# Design review: a minibinder for a bacterial DUF951 domain-containing protein

Target, a bacterial DUF951 domain-containing protein: MAHLDLAIHDIVQLRKPHPCGGYHWRVTRLGADIGLRCMTCDHKVMLPRATVEQRTKAHFDAEGQPKPASSKEPSSS

Starting minibinder: MKKLSKKEMARLIVREADKEDWESQKEVYNVGDRIWAKYRKYASGKNISEFGFDAQHIAFVELFKRLKRRLAALKNR

This is the structural model for those sequences.
Amino acid sequence: MAHLDLAIHDIVQLRKPHPCGGYHWRVTRLGADIGLRCMTCDHKVMLPRATVEQRTKAHFDAEGQPKPASSKEPSSS
Amino acid sequence: MKKLSKKEMARLIVREADKEDWESQKEVYNVGDRIWAKYRKYASGKNISEFGFDAQHIAFVELFKRLKRRLAALKNR
């Protein structure tokens, strides 16, 4: 299971485009549900944190720099 | 009224949106979000936000198709 270090203003690229054609969403709320705003058309939605983690193709900080999106626990130790 | 699947909810949203006046229908996200809020109690799933996101996605794809056809028809008049 992937874990994302989501922070307010981070950007997530979802695997499926929004109906407007956009893939990138700004994180607007944190909690059990994550608030997202489409960066193309500004439509706001809420998704469970687990759903966001499952559906995110790429995760970026507020400035657009990539953040680690893989499992935190290396299993080899 | 019994619980609805994602596809059934999407069809409900499209049907109810079609009853609204033209100015409302042009605002696809607003009308879809309003109708979802009204009927979300009939959703059949444990993650209501995830269900709503998915059902609304299905509905929005159809609603945008209809909007495009109506706008094209107006150009041909």
């Amino acid at each position: 299971m992937a874990h994302l270090d989501l922070a307010i203003h981070d950007i997530v690229q979802l695997r499926k485009p929004h109906p407007c054609g956009g893939y990138h969403w700004r994180v607007t709320r944190l909690g059990a549900d994550i608030g997202l705003r489409c960066m193309t058309c500004d439509h706001k939605v809420m998704l469970p944190r687990a759903t966001v983690e499952q559906r995110t193709k790429a995760h970026f900080d507020a400035e657009g720099q990539p953040k680690p999106a893989s499992s935190k626990e290396p299993s080899s130790s | 009224m019994k619980k609805l699947s994602k596809k059934e909810m999407a069809r409900l949203i499209v049907r109810e949106a079609d009853k609204e006046d033209w100015e409302s229908q042009k605002e696809v996200y607003n009308v879809g979000d309003r109708i979802w809020a009204k009927y979300r109690k009939y959703a059949s799933g444990k993650n209501i936000s995830e269900f709503g996101f998915d059902a609304q996605h299905i509905a929005f794809v159809e609603l945008f198709k209809r909007l495009k056809r109506r706008l094209a028809a107006l150009k041909n008049r």

All structures and outcomes described here are model predictions, and none has been checked by experiment.

## Trial 1: Y29M + D33E + S49Y

Y29M + D33E + S49Y is predicted to bind about as well as the starting design and is not kept. In binder helix 2, Met29 still lies against target His18, Cys41 and His43 but loses tyrosine's hydrogen bond to His18, while Glu33 preserves the hydrogen bond to target His43. In helix 3, Tyr49 trades serine's hydrogen bond to target Asp33 and contact with Pro48 for packing against target Asp33 and Met46. The mutations may each be neutral or may offset one another.

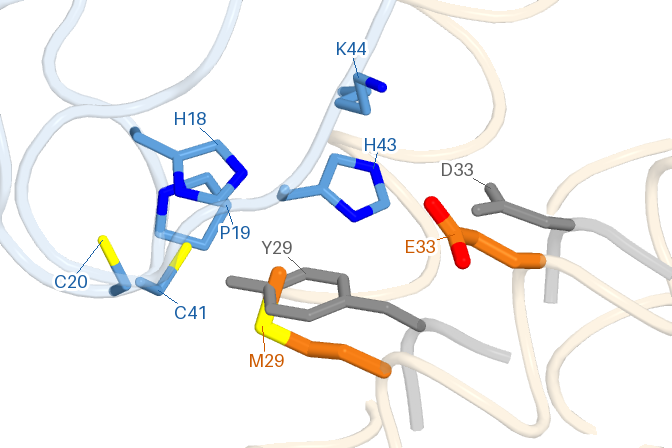
Y29M and D33E near target His18, Cys41 and His43, with old side chains gray, new ones orange and target residues blue. The close-ups each come from a single predicted structure, whose polar contacts are dashed; the text goes by what most predictions agree on, which may be fewer bonds.

## Trial 2: E50N + D54E + H57L

With E50N + D54E + H57L, the design is predicted to bind much worse, and no reliable binding arrangement emerges. In the starting binder's helix 3, Glu50 and Asp54 both form salt bridges with target Arg55, and His57 rests on target Pro19. Neutralizing one acid and lengthening the other plausibly disrupts the charge pairing, though Leu57 may contribute.

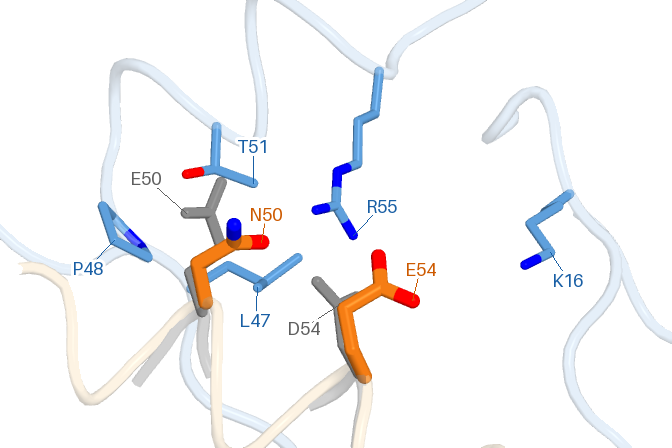
E50N and D54E overlaid on the earlier design's pose, near target Pro48, Thr51 and Arg55.

## Trial 3: D54E

D54E alone is predicted to bind worse than the starting design. Its placement on the target is uncertain, so the fate of the salt bridge to target Arg55 is unknown. Glutamate keeps the charge but adds a methylene group, which suggests that reach matters here.

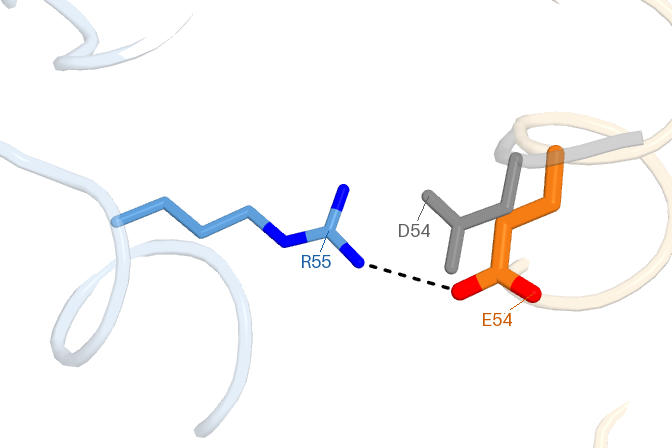
D54E beside target Arg55.

## Trial 4: F53Y + F64V

F53Y + F64V is predicted to bind better and becomes the best design so far. In helix 3, Tyr53 keeps phenylalanine's contacts with the hydrophobic target residues Trp25, Val45 and Leu47, while the smaller Val64 only grazes target Pro19, which Phe64 rests against. Elsewhere, binder Tyr29 switches its hydrogen bond from target His18 to the backbone of Cys20, and binder Gln25 also reaches that cysteine. The binder may settle slightly differently, but neither mutation can be credited alone.

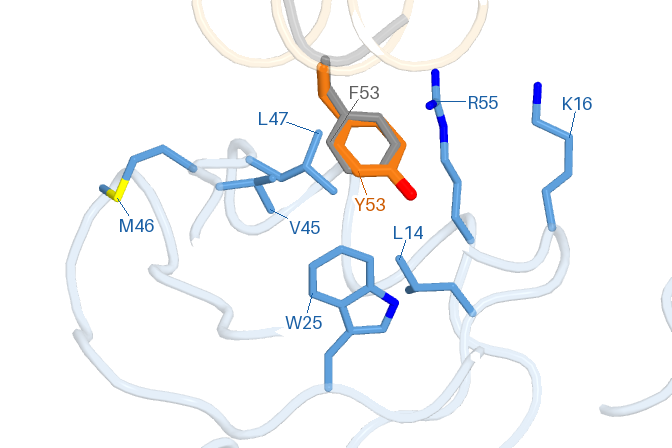
F53Y among target Trp25, Val45 and Leu47.

## Trial 5: Y29K

Y29K is predicted to bind much worse than the best design so far, with no dependable placement. Binder Tyr29 nestles against target His18, Cys20, Cys41 and His43. A flexible, charged lysine probably cannot replace the broad face of its ring.

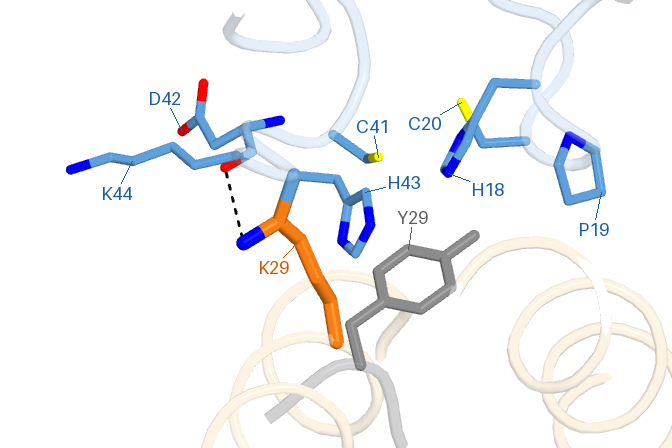
Y29K near target His18, Cys20, Cys41 and His43.

## Trial 6: N47D + D54E

The pair N47D + D54E is predicted to bind much worse, and its bound arrangement is unresolved. Binder Asn47 sits in a loop against target Pro48, where a new negative charge may be unwelcome. D54E, already unfavorable alone in the starting design, again alters a partner of target Arg55.

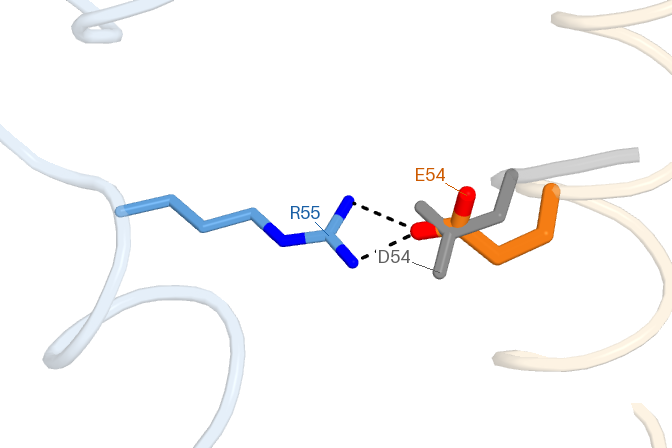
D54E next to target Arg55.

## Trial 7: Y29W

Y29W is predicted to bind much better and is carried forward. Trp29 retains tyrosine's contacts with target His18, Cys20, Cys41 and His43 and extends to Pro19. The hydrogen bond to the Cys20 backbone disappears, as does binder Gln25's contact with that residue. The larger ring system seems to cover this patch well enough to outweigh both losses.

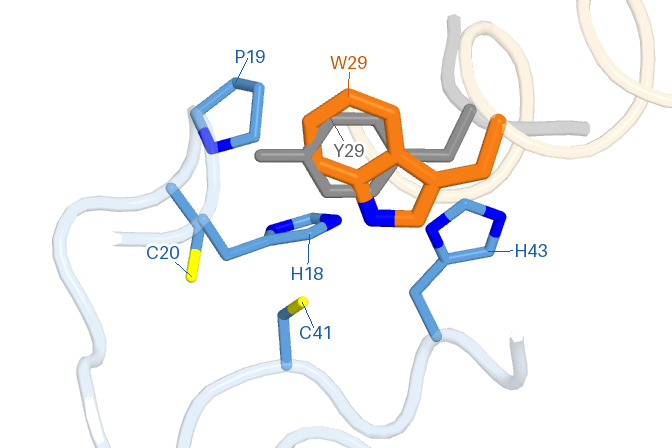
Y29W with target His18, Pro19, Cys20, Cys41 and His43.

## Trial 8: D33N + Y53D

Adding D33N + Y53D gives a design that is predicted to bind much worse and cannot be placed reliably. Beforehand, binder Asp33 hydrogen-bonds to target His43, and Tyr53 covers target Val45 and Leu47. Putting a short, charged side chain against those hydrophobic residues is a likely cause, although D33N is not tested separately.

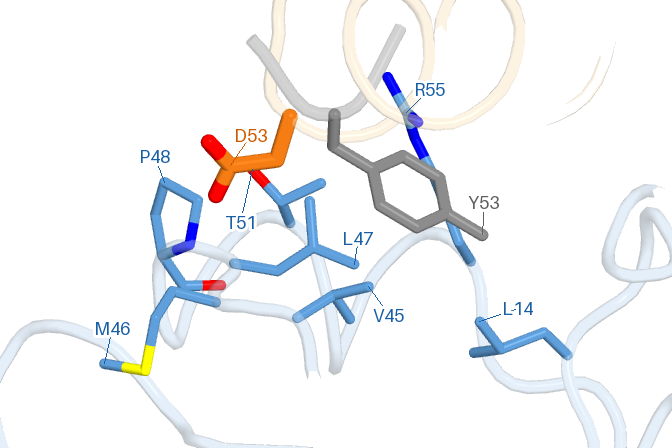
Y53D overlaid on the earlier design's pose, near target Val45, Met46 and Leu47.

## Trial 9: D18E

D18E is predicted to bind much worse. Neither aspartate nor glutamate at this position in binder helix 1 touches the target consistently, so the contacts do not explain the loss.

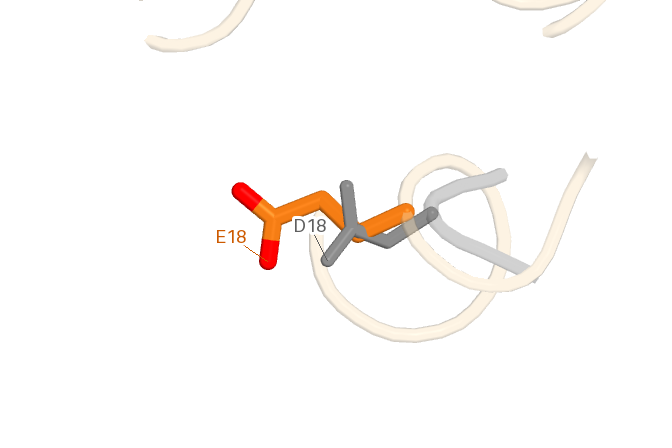
D18E, with no target residue close enough to show.

## Trial 10: E27Q + R40A + S44P

E27Q + R40A + S44P is also predicted to bind much worse. Binder positions 27 and 40 in helix 2, and 44 in the following loop, make no persistent target contact before or after. Binder Asn47 loses its contact with target Pro48, hinting at a loop shift without establishing a cause.

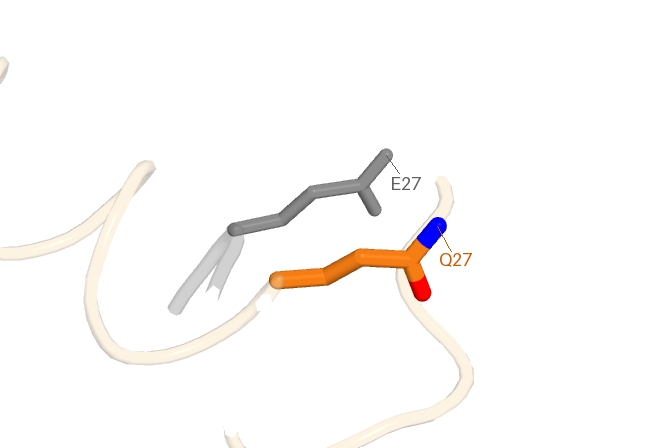
E27Q, with no target residue within drawing range.

## Trial 11: E27Q

On its own, E27Q is predicted to bind much worse than the best design so far. It removes a negative charge from helix 2, but neither side chain steadily engages the target, and the interface offers no explanation.

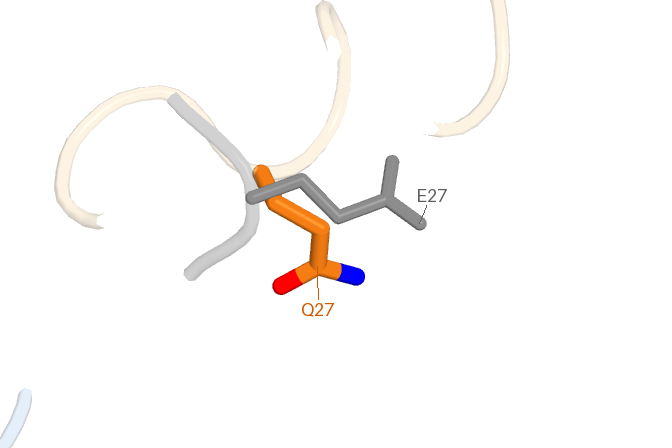
E27Q on the binder, with no target residue near enough to appear.

## Trial 12: S49N + H57I + V64I

The combination S49N + H57I + V64I is predicted to bind much worse, leaving the binder's position in doubt. In the best design so far, Ser49 hydrogen-bonds to target Asp33 and touches Pro48. Binder His57 lies against target Lys16 and Pro19 and hydrogen-bonds to the Pro17 backbone, while Val64 also meets Pro19. Isoleucine's side chain cannot supply histidine's hydrogen bond, one possible cost among these helix 3 mutations.

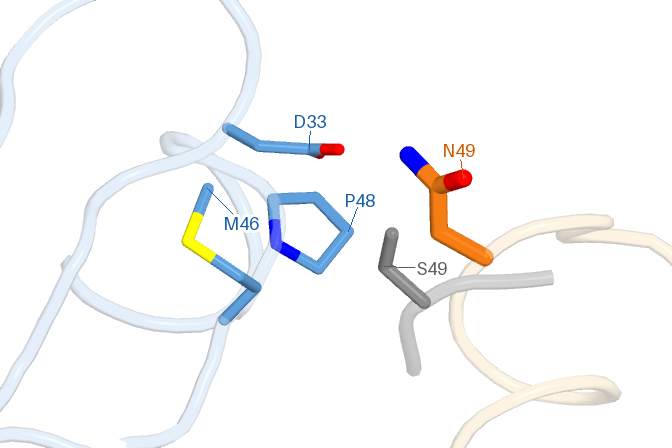
S49N overlaid on the earlier design's pose, near target Asp33, Met46 and Pro48.

## Trial 13: W29T + E50W

W29T + E50W is predicted to bind much worse and yields no trustworthy complex. Threonine is probably too small to cover the target patch occupied by Trp29. Replacing binder Glu50 also removes the carboxylate that pairs with target Arg55 and hydrogen-bonds to Thr51, so either mutation could be responsible.

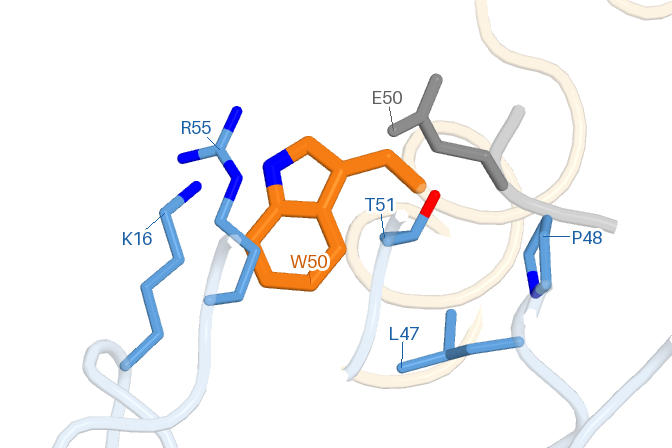
E50W near target Pro48, Thr51 and Arg55.

## Trial 14: E23L + E27Q + G45A

With E23L + E27Q + G45A, the design is predicted to bind better, and all three mutations are kept. Binder positions 23 and 45 lie in loops and 27 in helix 2, all without lasting target contacts before or after. An effect on the binder's own shape or charge is possible, but the contacts leave the gain unexplained. E27Q alone is strongly unfavorable, so its effect either depends on its companions or is outweighed by them.

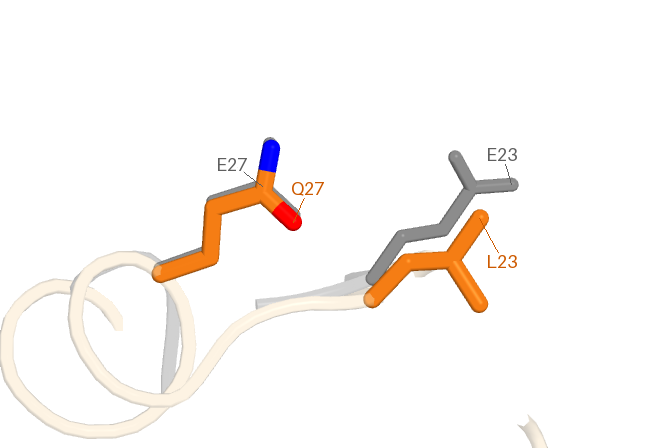
E23L and E27Q, with no target residue close enough to draw.

## Trial 15: W29Y + F60D

W29Y + F60D is predicted to bind much worse. Tyr29 regains its hydrogen bond to the target Cys20 backbone but gives up Pro19, reversing trial 7. In helix 3, Asp60 keeps phenylalanine's contact with target Pro19 but loses His43. Binder Val64 now rests against Pro19, which apparently does not compensate for the reduced aromatic surface and added charge.

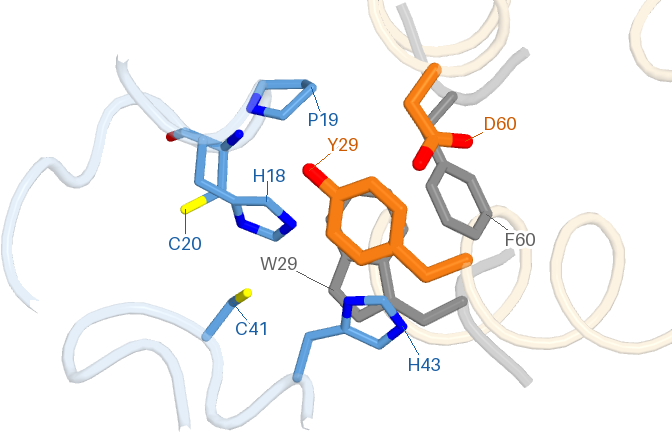
W29Y and F60D around target His18, Pro19, Cys20 and His43.

## Trial 16: S44P

S44P leaves predicted binding essentially unchanged and is not adopted. Neither loop residue has a sustained target contact, though binder Asn47 again parts from target Pro48. That contact therefore looks dispensable here, and its loss is an unlikely explanation for trial 10.

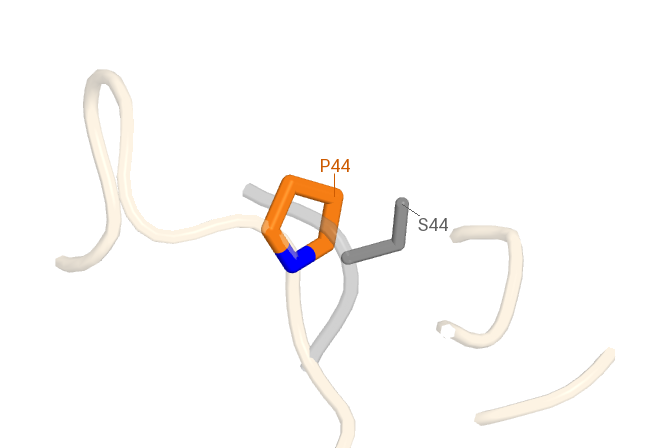
S44P, with no target residue near enough to show.

## Trial 17: Y53L + V64Q

Y53L + V64Q is predicted to bind much worse, with no well-defined position on the target. Leucine is hydrophobic but may not span target Val45 and Leu47 as the Tyr53 ring does. Binder Val64 only brushes target Pro19, yet a cost from the polar Gln64 cannot be excluded.

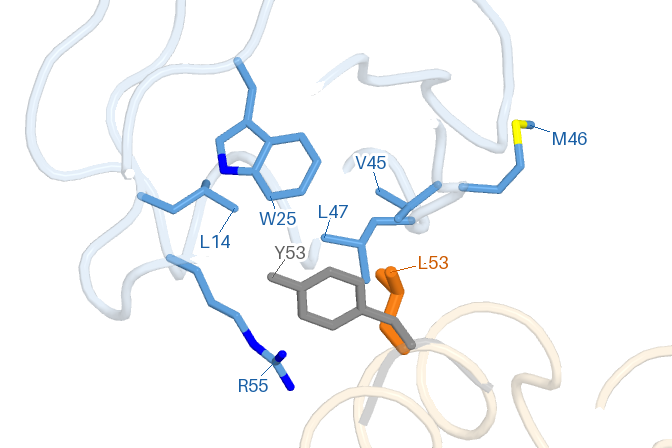
Y53L overlaid on the earlier design's pose, near target Trp25, Val45 and Leu47.

## Final design: E23L + E27Q + Y29W + G45A + F53Y + F64V

The best design overall comes from trial 14 and includes the mutations from trials 4 and 7. It is predicted to bind much better than the starting design, with a confidently modelled interface.

Final sequence: MKKLSKKEMARLIVREADKEDWLSQKQVWNVGDRIWAKYRKYASAKNISEFGYDAQHIAFVELVKRLKRRLAALKNR

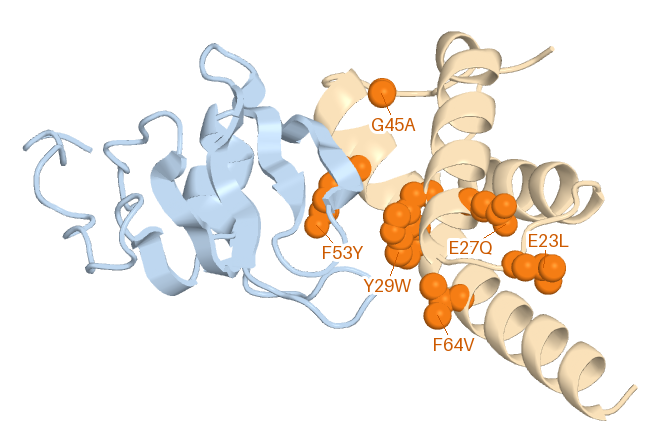
The final complex, with the target pale blue, the binder pale orange and side chains that differ from the start as orange spheres.

## What this target wants from a binder

The predictions favor broad aromatic coverage of target His18, Pro19, Cys20, Cys41 and His43. Tryptophan at binder position 29 is the clearest single gain, even at the price of a hydrogen bond. Binder Phe60, His57 and Val61 surround target Pro19, with His57 hydrogen-bonding to the Pro17 backbone and binder Asp33 to target His43.

Against target Val45 and Leu47, the predictions favor an aromatic ring at binder position 53, where tyrosine arrives together with Val64. Target Arg55 is best served by binder Glu50 and Asp54, with the shorter acid preferred at 54. Nearby, binder Ser49 supplies a hydrogen bond to target Asp33.

The predictions argue against lysine at binder position 29 and glutamate at 54. They also discourage acids at 53 and 60 and replacement of Glu50 or His57, though that evidence comes only from combined mutations. Positions away from the interface deserve care too, since D18E and E27Q each sharply reduce predicted binding when made alone.